# Reading the interface of a minibinder for a MafI family immunity protein

The target is a MafI family immunity protein from Streptomyces, possibly a single domain of it.

Target sequence: MAALLGDSPLASEAVITDVRDLLSHGEEALAFDTMCSWIYEDALPLTRQFHARLVALASEMETPTSVQRLDELLGD

Starting binder sequence: SPERFRDPGFSEALRRILRRRAPRLPPAEAEAAKAAFEELGPEDLVEILRAPFKRILSVVESLLEERRAA

In silico complex, binder last:
């Protein structure tokens, strides 16, 4: 989760800090969902490689709704 | 962990994190949501945090109604 956040398209240091704060409380799934929610809300472009990493982690956490519609943000 | 809901530091972190979402809401909805974040407990704050941005106010209103009816 921490490495994925470090490679994310999030630009706001405050949002990045919020996601890390949730991780510090042991809330890995909630942190992941929060990161994905901000990516979607701000329509941040994703590479196919990064999107594949998001989908893989969502599957591992059994929370596929966290990445729902993020494929809409793929750039070519 | 279940004990995180008894940690006042966790509750305050949830409120701070949720307040950052409020500017993405219409202004009247943002004010109502911020007031509710101060009233609701951490279990409810987690439920709000999991909601899509566009559904935050409706989730908040449902939780407030549920808590005041109890």
């Amino acid at each position: 989760m921490a490495a994925l956040l470090g490679d994310s398209p999030l630009a706001s240091e405050a949002v990045i800090t919020d996601v890390r704060d949730l991780l510090s409380h042991g809330e890995e799934a909630l942190a992941f969902d929060t990161m994905c929610s901000w990516i979607y809300e701000d329509a941040l472009p994703l590479t196919r490689q990064f999107h594949a990493r998001l989908v893989a982690l969502a599957s591992e956490m059994e929370t596929p709704t966290s990445v729902q519609r993020l494929d809409e943000l793929l750039g070519d | 962990s279940p004990e995180r809901f008894r940690d006042p530091g966790f509750s305050e972190a949830l409120r701070r994190i949720l307040r950052r979402r409020a500017p993405r809401l219409p202004p009247a909805e943002a004010e109502a949501a911020k007031a509710a974040f101060e009233e609701l407990g951490p279990e409810d704050l987690v439920e709000i945090l999991r909601a899509p941005f566009k559904r935050i106010l409706s989730v908040v209103e449902s939780l407030l109604e549920e808590r005041r009816a109890a």

All structures and binding outcomes here come from computation rather than measurement.

## Around target W38 and L30

Round 1 makes R21→V in the binder's helix 2, where the arginine rests against target W38. Which is predicted to bind more tightly, the variant or the starting design?

The variant, which becomes the current lead. V21 still meets W38, although binder L49 loses touch with target L22. A compact, nonpolar side chain probably suits the tryptophan ring better than a long, charged one.

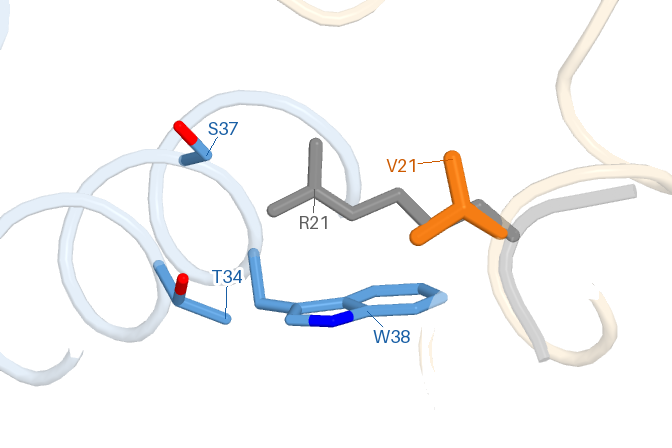
R21→V near target T34, S37 and W38, with the old side chain in gray, the new one in orange and target residues in blue. Throughout, dashed lines are the polar contacts of just the one model drawn; a bond that most other predictions lack is treated as absent in the text.

Round 2 makes E43→R in helix 4, where the glutamate has no lasting contact with the target. True or false: the variant is predicted to bind less tightly than the current lead.

True, and by a wide margin, so E43 stays. No reliable bound arrangement emerges. The contacts do not explain this, though reversing a charge might disturb the binder's own fold.

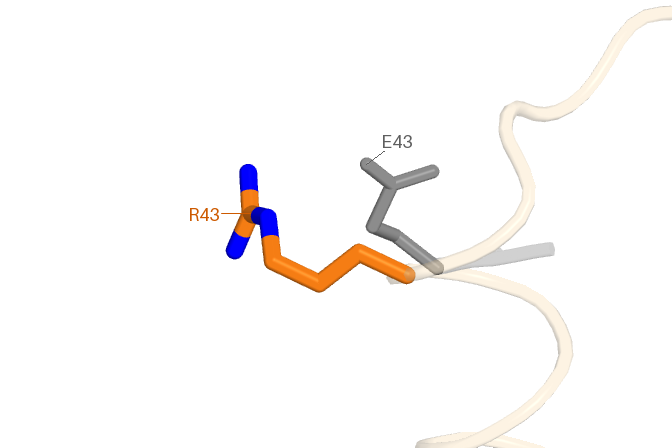
E43→R laid onto the earlier design's pose, with no target residue near enough to draw.

Round 3 pairs R24→K in helix 2 with L49→I in helix 4. The arginine lies against target W38 and E41 and forms a salt bridge with D42, while the leucine touches target L30. Would you keep the variant or drop it?

Drop it; predicted binding suffers badly. I49 still touches L30, and K24 retains W38 and D42 but loses E41. Lysine may lack the breadth of arginine's flat tip, but either mutation could be responsible.

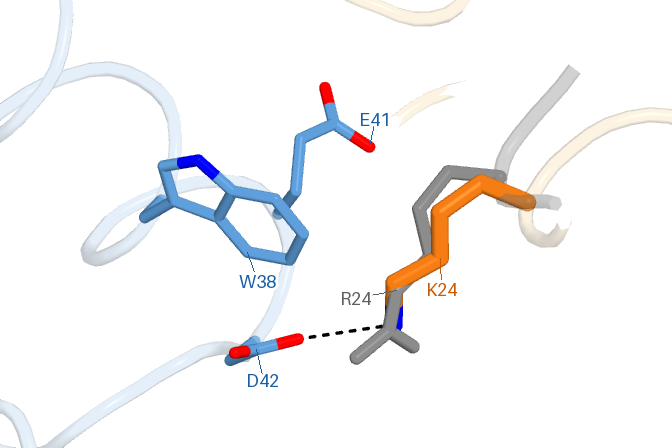
R24→K beside target W38, E41 and D42.

Round 4 makes L14→W in helix 2, where the leucine grazes target L22 and L30. Can you tell whether this improves the predicted affinity?

No, affinity is predicted to fall sharply, and L14 stays. The variant has no convincing placement on the target. Leucine may fit a snug space between binder and target that cannot take a bulky double ring.

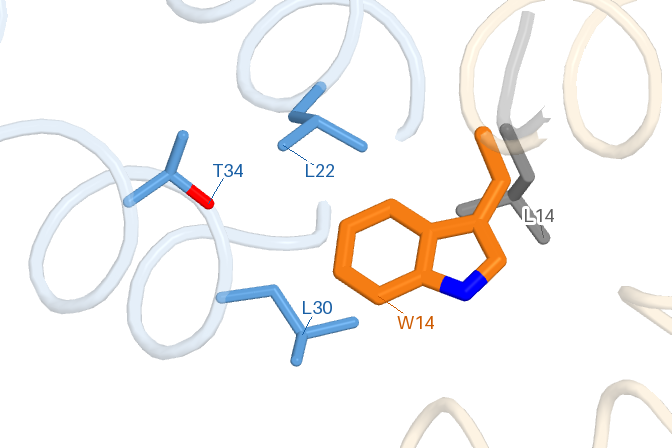
L14→W near target L22, L30 and T34.

## The helix 2 arginines and the nonpolar contacts

Round 5 makes R20→Y in helix 2. The arginine lies along target A14 and D18 and forms a salt bridge with D18. Say whether this hurts or helps predicted binding.

It hurts greatly, and the lead is unchanged. The bound position becomes uncertain. Tyrosine has no positive charge to offer the aspartate, and its stiff ring probably cannot follow arginine's path.

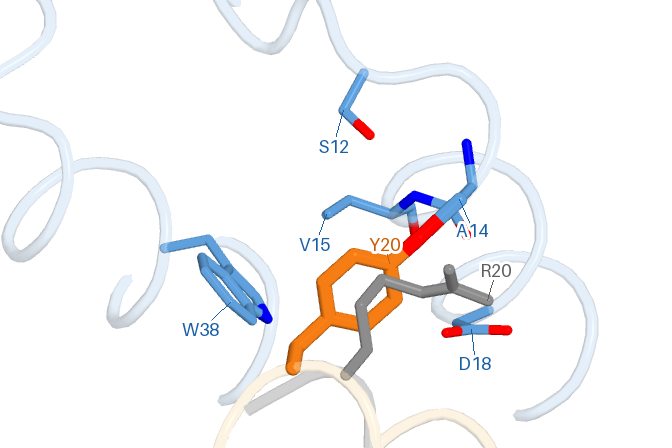
R20→Y near target S12, A14, V15, D18 and W38.

Round 6 combines F10→Q and R20→F, both in helix 2. F10 rests on target H25 and E27, and R20 touches target A14 and pairs with D18. Which is predicted to bind more tightly, the variant or the current lead?

The current lead, by far. The variant finds no dependable pose. A ring at position 20 again rules out the D18 salt bridge, but position 10 loses its own ring at the same time, so the effects cannot be separated.

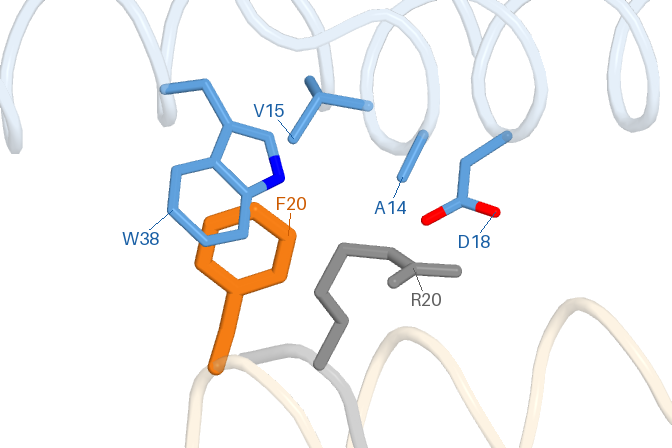
R20→F laid onto the earlier design's pose, near target A14, V15, D18 and W38.

Round 7 combines R16→H in helix 2 with F53→Y in helix 5. R16 forms salt bridges with target D18 and D21, and F53 sits against target S37, W38 and E41. True or false: the variant is expected to bind less tightly than the current lead.

True, much less tightly, and both mutations are discarded. The complex cannot be placed with confidence. Histidine is short and mostly neutral, and tyrosine adds a hydroxyl that needs room and a partner; either could be the trouble.

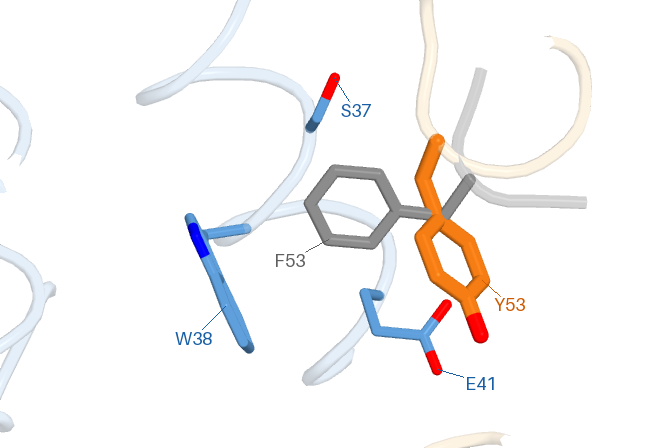
F53→Y laid onto the earlier design's pose, near target S37, W38 and E41.

Round 8 makes F53→G, removing the ring that meets target S37, W38 and E41. Would you keep the variant or drop it?

Drop it; modelled binding is far weaker. G53 makes no lasting contact, and the binder shifts. Its R20 now touches target W38 and its R55 touches target Y40, while its R24 comes away from target E41. The phenylalanine seems to be an anchor that these new contacts cannot replace.

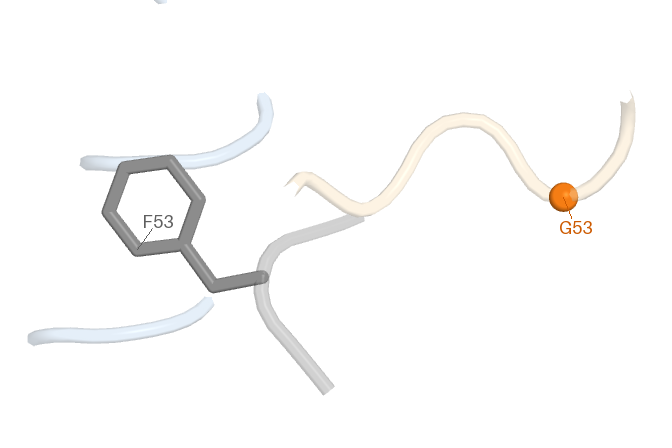
F53→G with the old binder laid onto the new pose and no target residue near enough to draw.

Round 9 makes L49→A in helix 4, where the leucine leans on target L30. Does this improve the computed affinity?

No, the computed affinity drops steeply, so L49 stays. No trustworthy complex results. Alanine is probably too short to maintain the hydrophobic contact between the two leucines.

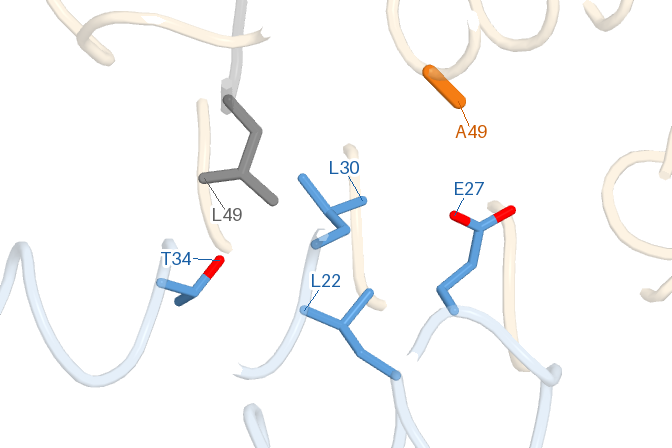
L49→A laid onto the earlier design's pose, near target L22, E27, L30 and T34.

Round 10 makes R16→F, replacing the arginine that bridges target D18 and D21. Say whether this hurts or helps predicted binding.

It hurts severely, and R16 stays. The binder has no clear seat on the target. This time position 16 changes alone, and the result suggests that the two aspartates need a long, positively charged partner, which neither phenylalanine nor histidine supplies.

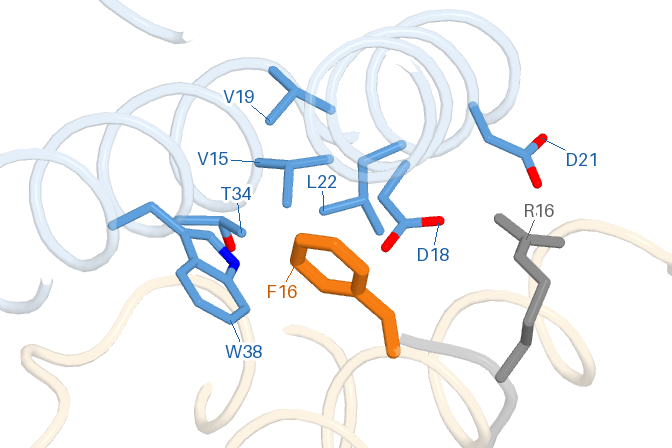
R16→F laid onto the earlier design's pose, near target V15, D18, V19, D21, L22, T34 and W38.

## Helix 1 and the edges of the interface

Round 11 makes F5→Y in helix 1, where the phenylalanine has no consistent contact with the target. Which is predicted to bind more tightly, the variant or the current lead?

The variant, which takes over as the lead and carries V21 with it. Y5 just brushes target E27. The added hydroxyl may give the ring a polar tip suited to this acidic edge, though so light a contact is thin evidence.

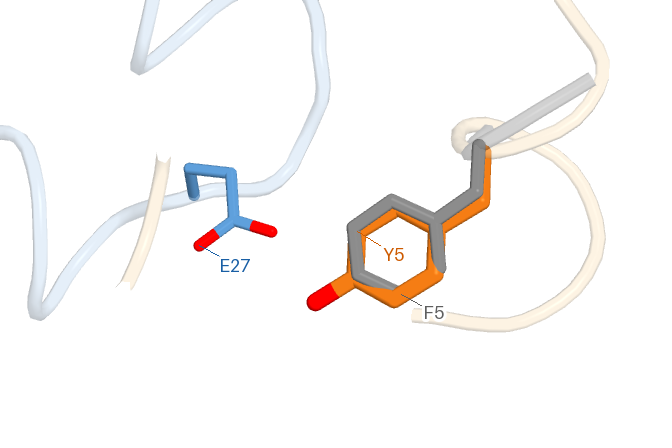
F5→Y beside target E27.

Round 12 makes R6→E in helix 1, at a position with no regular target contact. True or false: the variant is predicted to bind less tightly than the current lead.

True, far less tightly, so R6 stays. The pose is no longer reliable, and no direct contact accounts for that. Extra negative charge may be unwelcome near such an acidic surface.

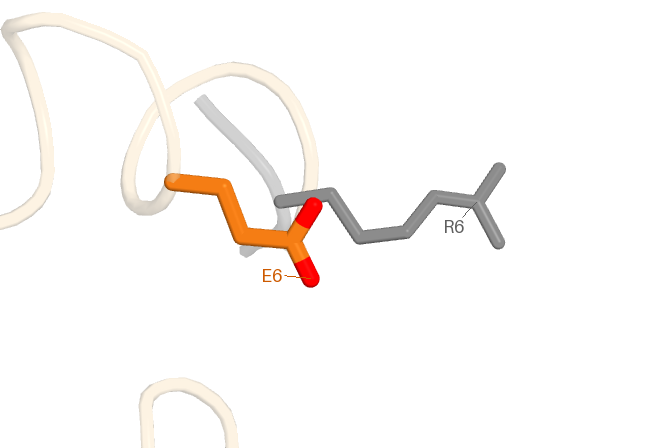
R6→E laid onto the earlier design's pose, with no target residue near enough to draw.

Round 13 makes A13→D in helix 2, where the alanine lightly touches target D21 and H25. Would you keep the variant or drop it?

Drop it; predicted binding suffers heavily. No well-defined complex appears. The aspartate would sit close to the like charge of target D21, and it is also a poorer helix former than alanine.

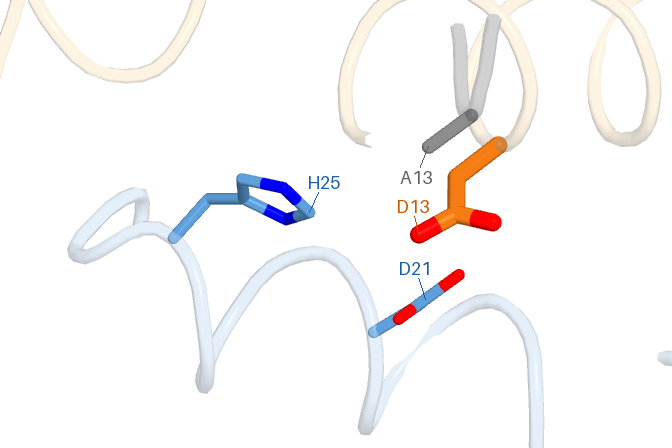
A13→D laid onto the earlier design's pose, near target D21 and H25.

Round 14 combines G9→A in helix 2 with P42→A in helix 4. The glycine skims target H25, and the proline has no lasting target contact. Can you tell whether the pair improves the predicted affinity?

Yes, predicted affinity improves, and both alanines join the lead. A9 still only skims H25 and A42 stays clear of the target, but binder R24 gains a salt bridge with target E41. Alanine favors helices, so a steadier binder is a plausible reason, though neither mutation can be credited alone.

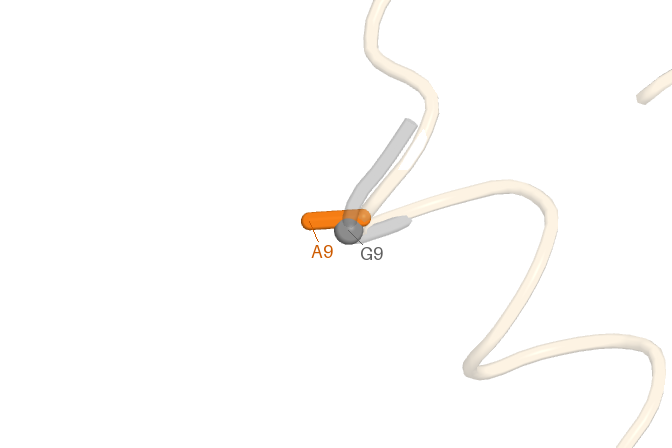
G9→A, with no target residue near enough to draw.

Round 15 makes L14→M, changing the helix 2 leucine that grazes target L22 and L30. Say whether this hurts or helps predicted binding.

It hurts a great deal, and L14 stays. As with tryptophan, there is no convincing pose. Methionine is close to leucine in size, so the position seems to need leucine's branched shape as well as its volume.

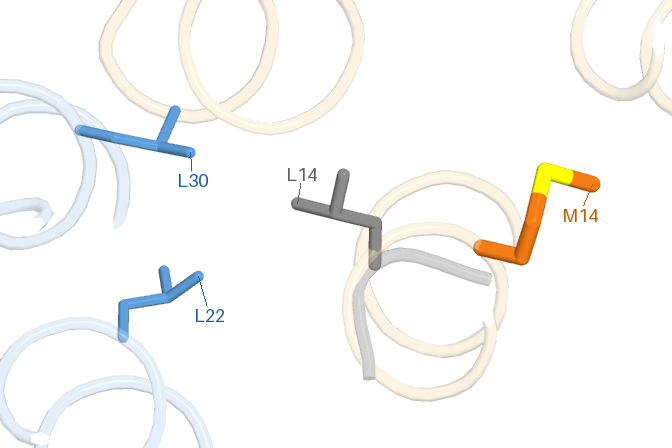
L14→M laid onto the earlier design's pose, near target L22 and L30.

## Around target D21, H25 and E27

Round 16 combines F10→M and R20→K in helix 2. F10 lies on target H25 and E27, while R20 lies along target A14 and D18, forming a salt bridge with the latter. Which is predicted to bind more tightly, the variant or the current lead?

The current lead, by a long way. M10 keeps both partners. K20 keeps A14 and the salt bridge but now rests on target W38 instead of D18, and binder R4 stops packing against target E27. Similar chemistry apparently does not ensure a similar fit, though either mutation could be the cause.

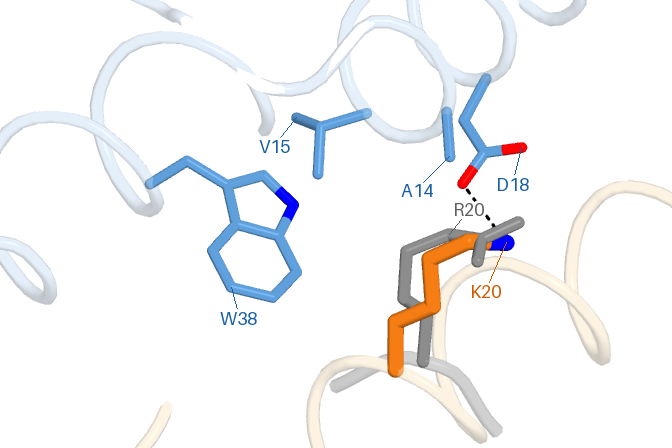
R20→K near target A14, V15, D18 and W38.

Round 17 makes Y5→E in helix 1, where the tyrosine brushes target E27. True or false: the variant is expected to bind less tightly than the current lead.

True, much less tightly, so Y5 stays. E5 has no lasting target contact, and the binder moves. Glutamate gives up the ring that phenylalanine and tyrosine share, and it may also be repelled by E27.

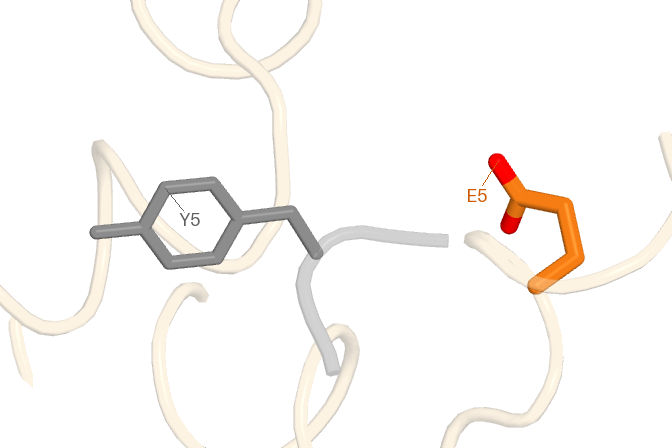
Y5→E with the old binder laid onto the new pose and no target residue near enough to draw.

Round 18 combines A13→P in helix 2 with A51→S in a loop. A13 lightly touches target D21 and H25, while A51 makes no regular contact. Would you keep the variant or drop it?

Drop it; modelled binding is far poorer. P13 presses on D21, S51 stays clear, and the backbone of binder A9 gains a hydrogen bond to H25, but binder R24 no longer packs against target E41. Proline, like aspartate, may unsettle the helix, although the serine's share is unknown.

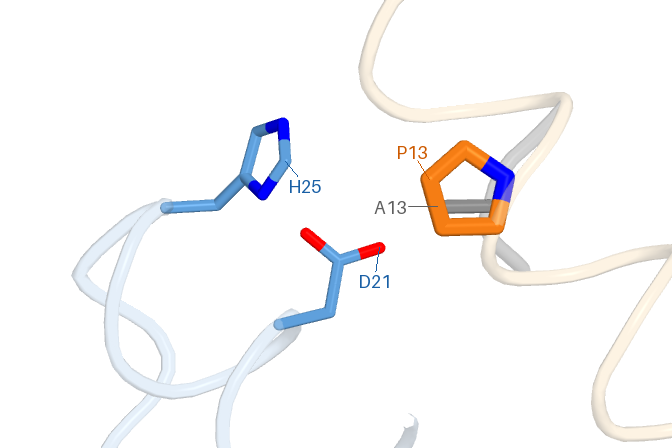
A13→P beside target D21 and H25.

Round 19 combines R4→K in helix 1 with F10→I in helix 2. Both old residues rest on target H25 and E27, and R4 also forms a salt bridge with E27. Does the pair improve the predicted affinity?

No, predicted affinity falls sharply, and the lead stands. K4 keeps only the salt bridge, I10 keeps only H25, and binder R24 loses both its packing and its salt bridge with target E41. The smaller side chains probably cover this loop less well, but their separate effects are unknown.

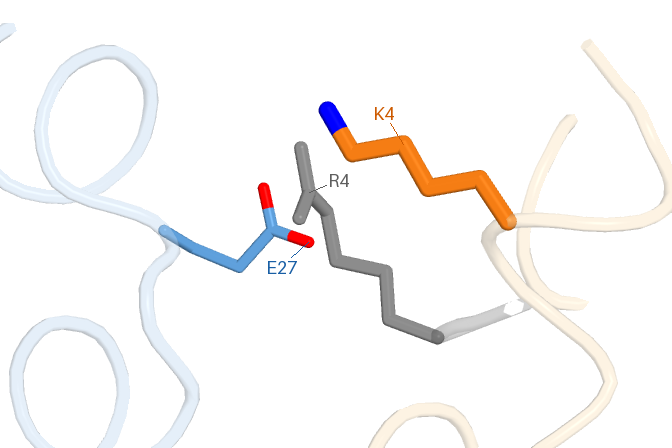
R4→K beside target E27, with the old binder laid onto the new pose.

## What this target wants

The best design comes from round 14 and carries F5→Y, G9→A, R21→V and P42→A. It is predicted to bind far better than the starting design, and its interface is modelled with confidence.

Final binder sequence: SPERYRDPAFSEALRRILRRVAPRLPPAEAEAAKAAFEELGAEDLVEILRAPFKRILSVVESLLEERRAA

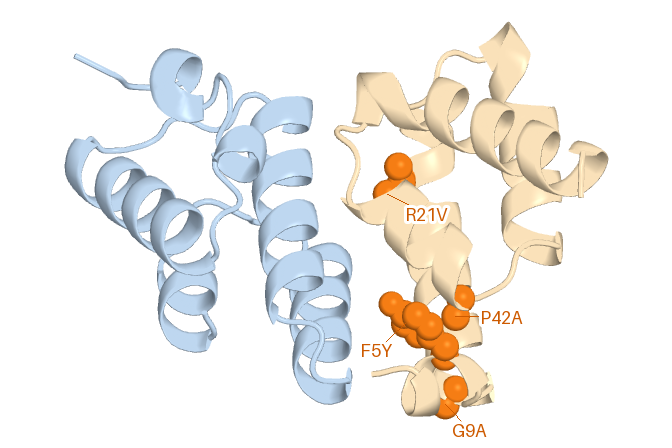
The whole final complex, with the target in pale blue, the binder in pale orange and side chains that differ from the start as orange spheres.

The predictions favor arginines facing the target's acidic residues: binder R4 at E27, R16 at D18 and D21, R20 at D18, and R24 at E41 and D42. The evidence is most direct for R16 and R20, each of which was changed alone. Every lysine substitution also fared badly, but always alongside a second mutation.

Between these charges, the predictions favor well-fitted nonpolar side chains. Binder V21 and F53 meet target W38, L49 meets L30, and L14 sits at the edge of L22 and L30. Binder F10 covers target H25 and E27, though it was never changed alone. Binder I17, on target D18 and L22, and V46, on target L30, also contribute contacts but went untested. At the margins, the models prefer tyrosine at binder position 5, alanine at 13, and alanines at 9 and 42 as a pair.

The predictions argue against new negative charges at binder positions 5, 6 and 13, rings in place of R16 or R20, reshaping L14, and shrinking L49 or F53. Positive charge is not favored everywhere, however: valine outdoes arginine at position 21, E43→R fares far worse, and binder K54 remains close to the like charge of target R69.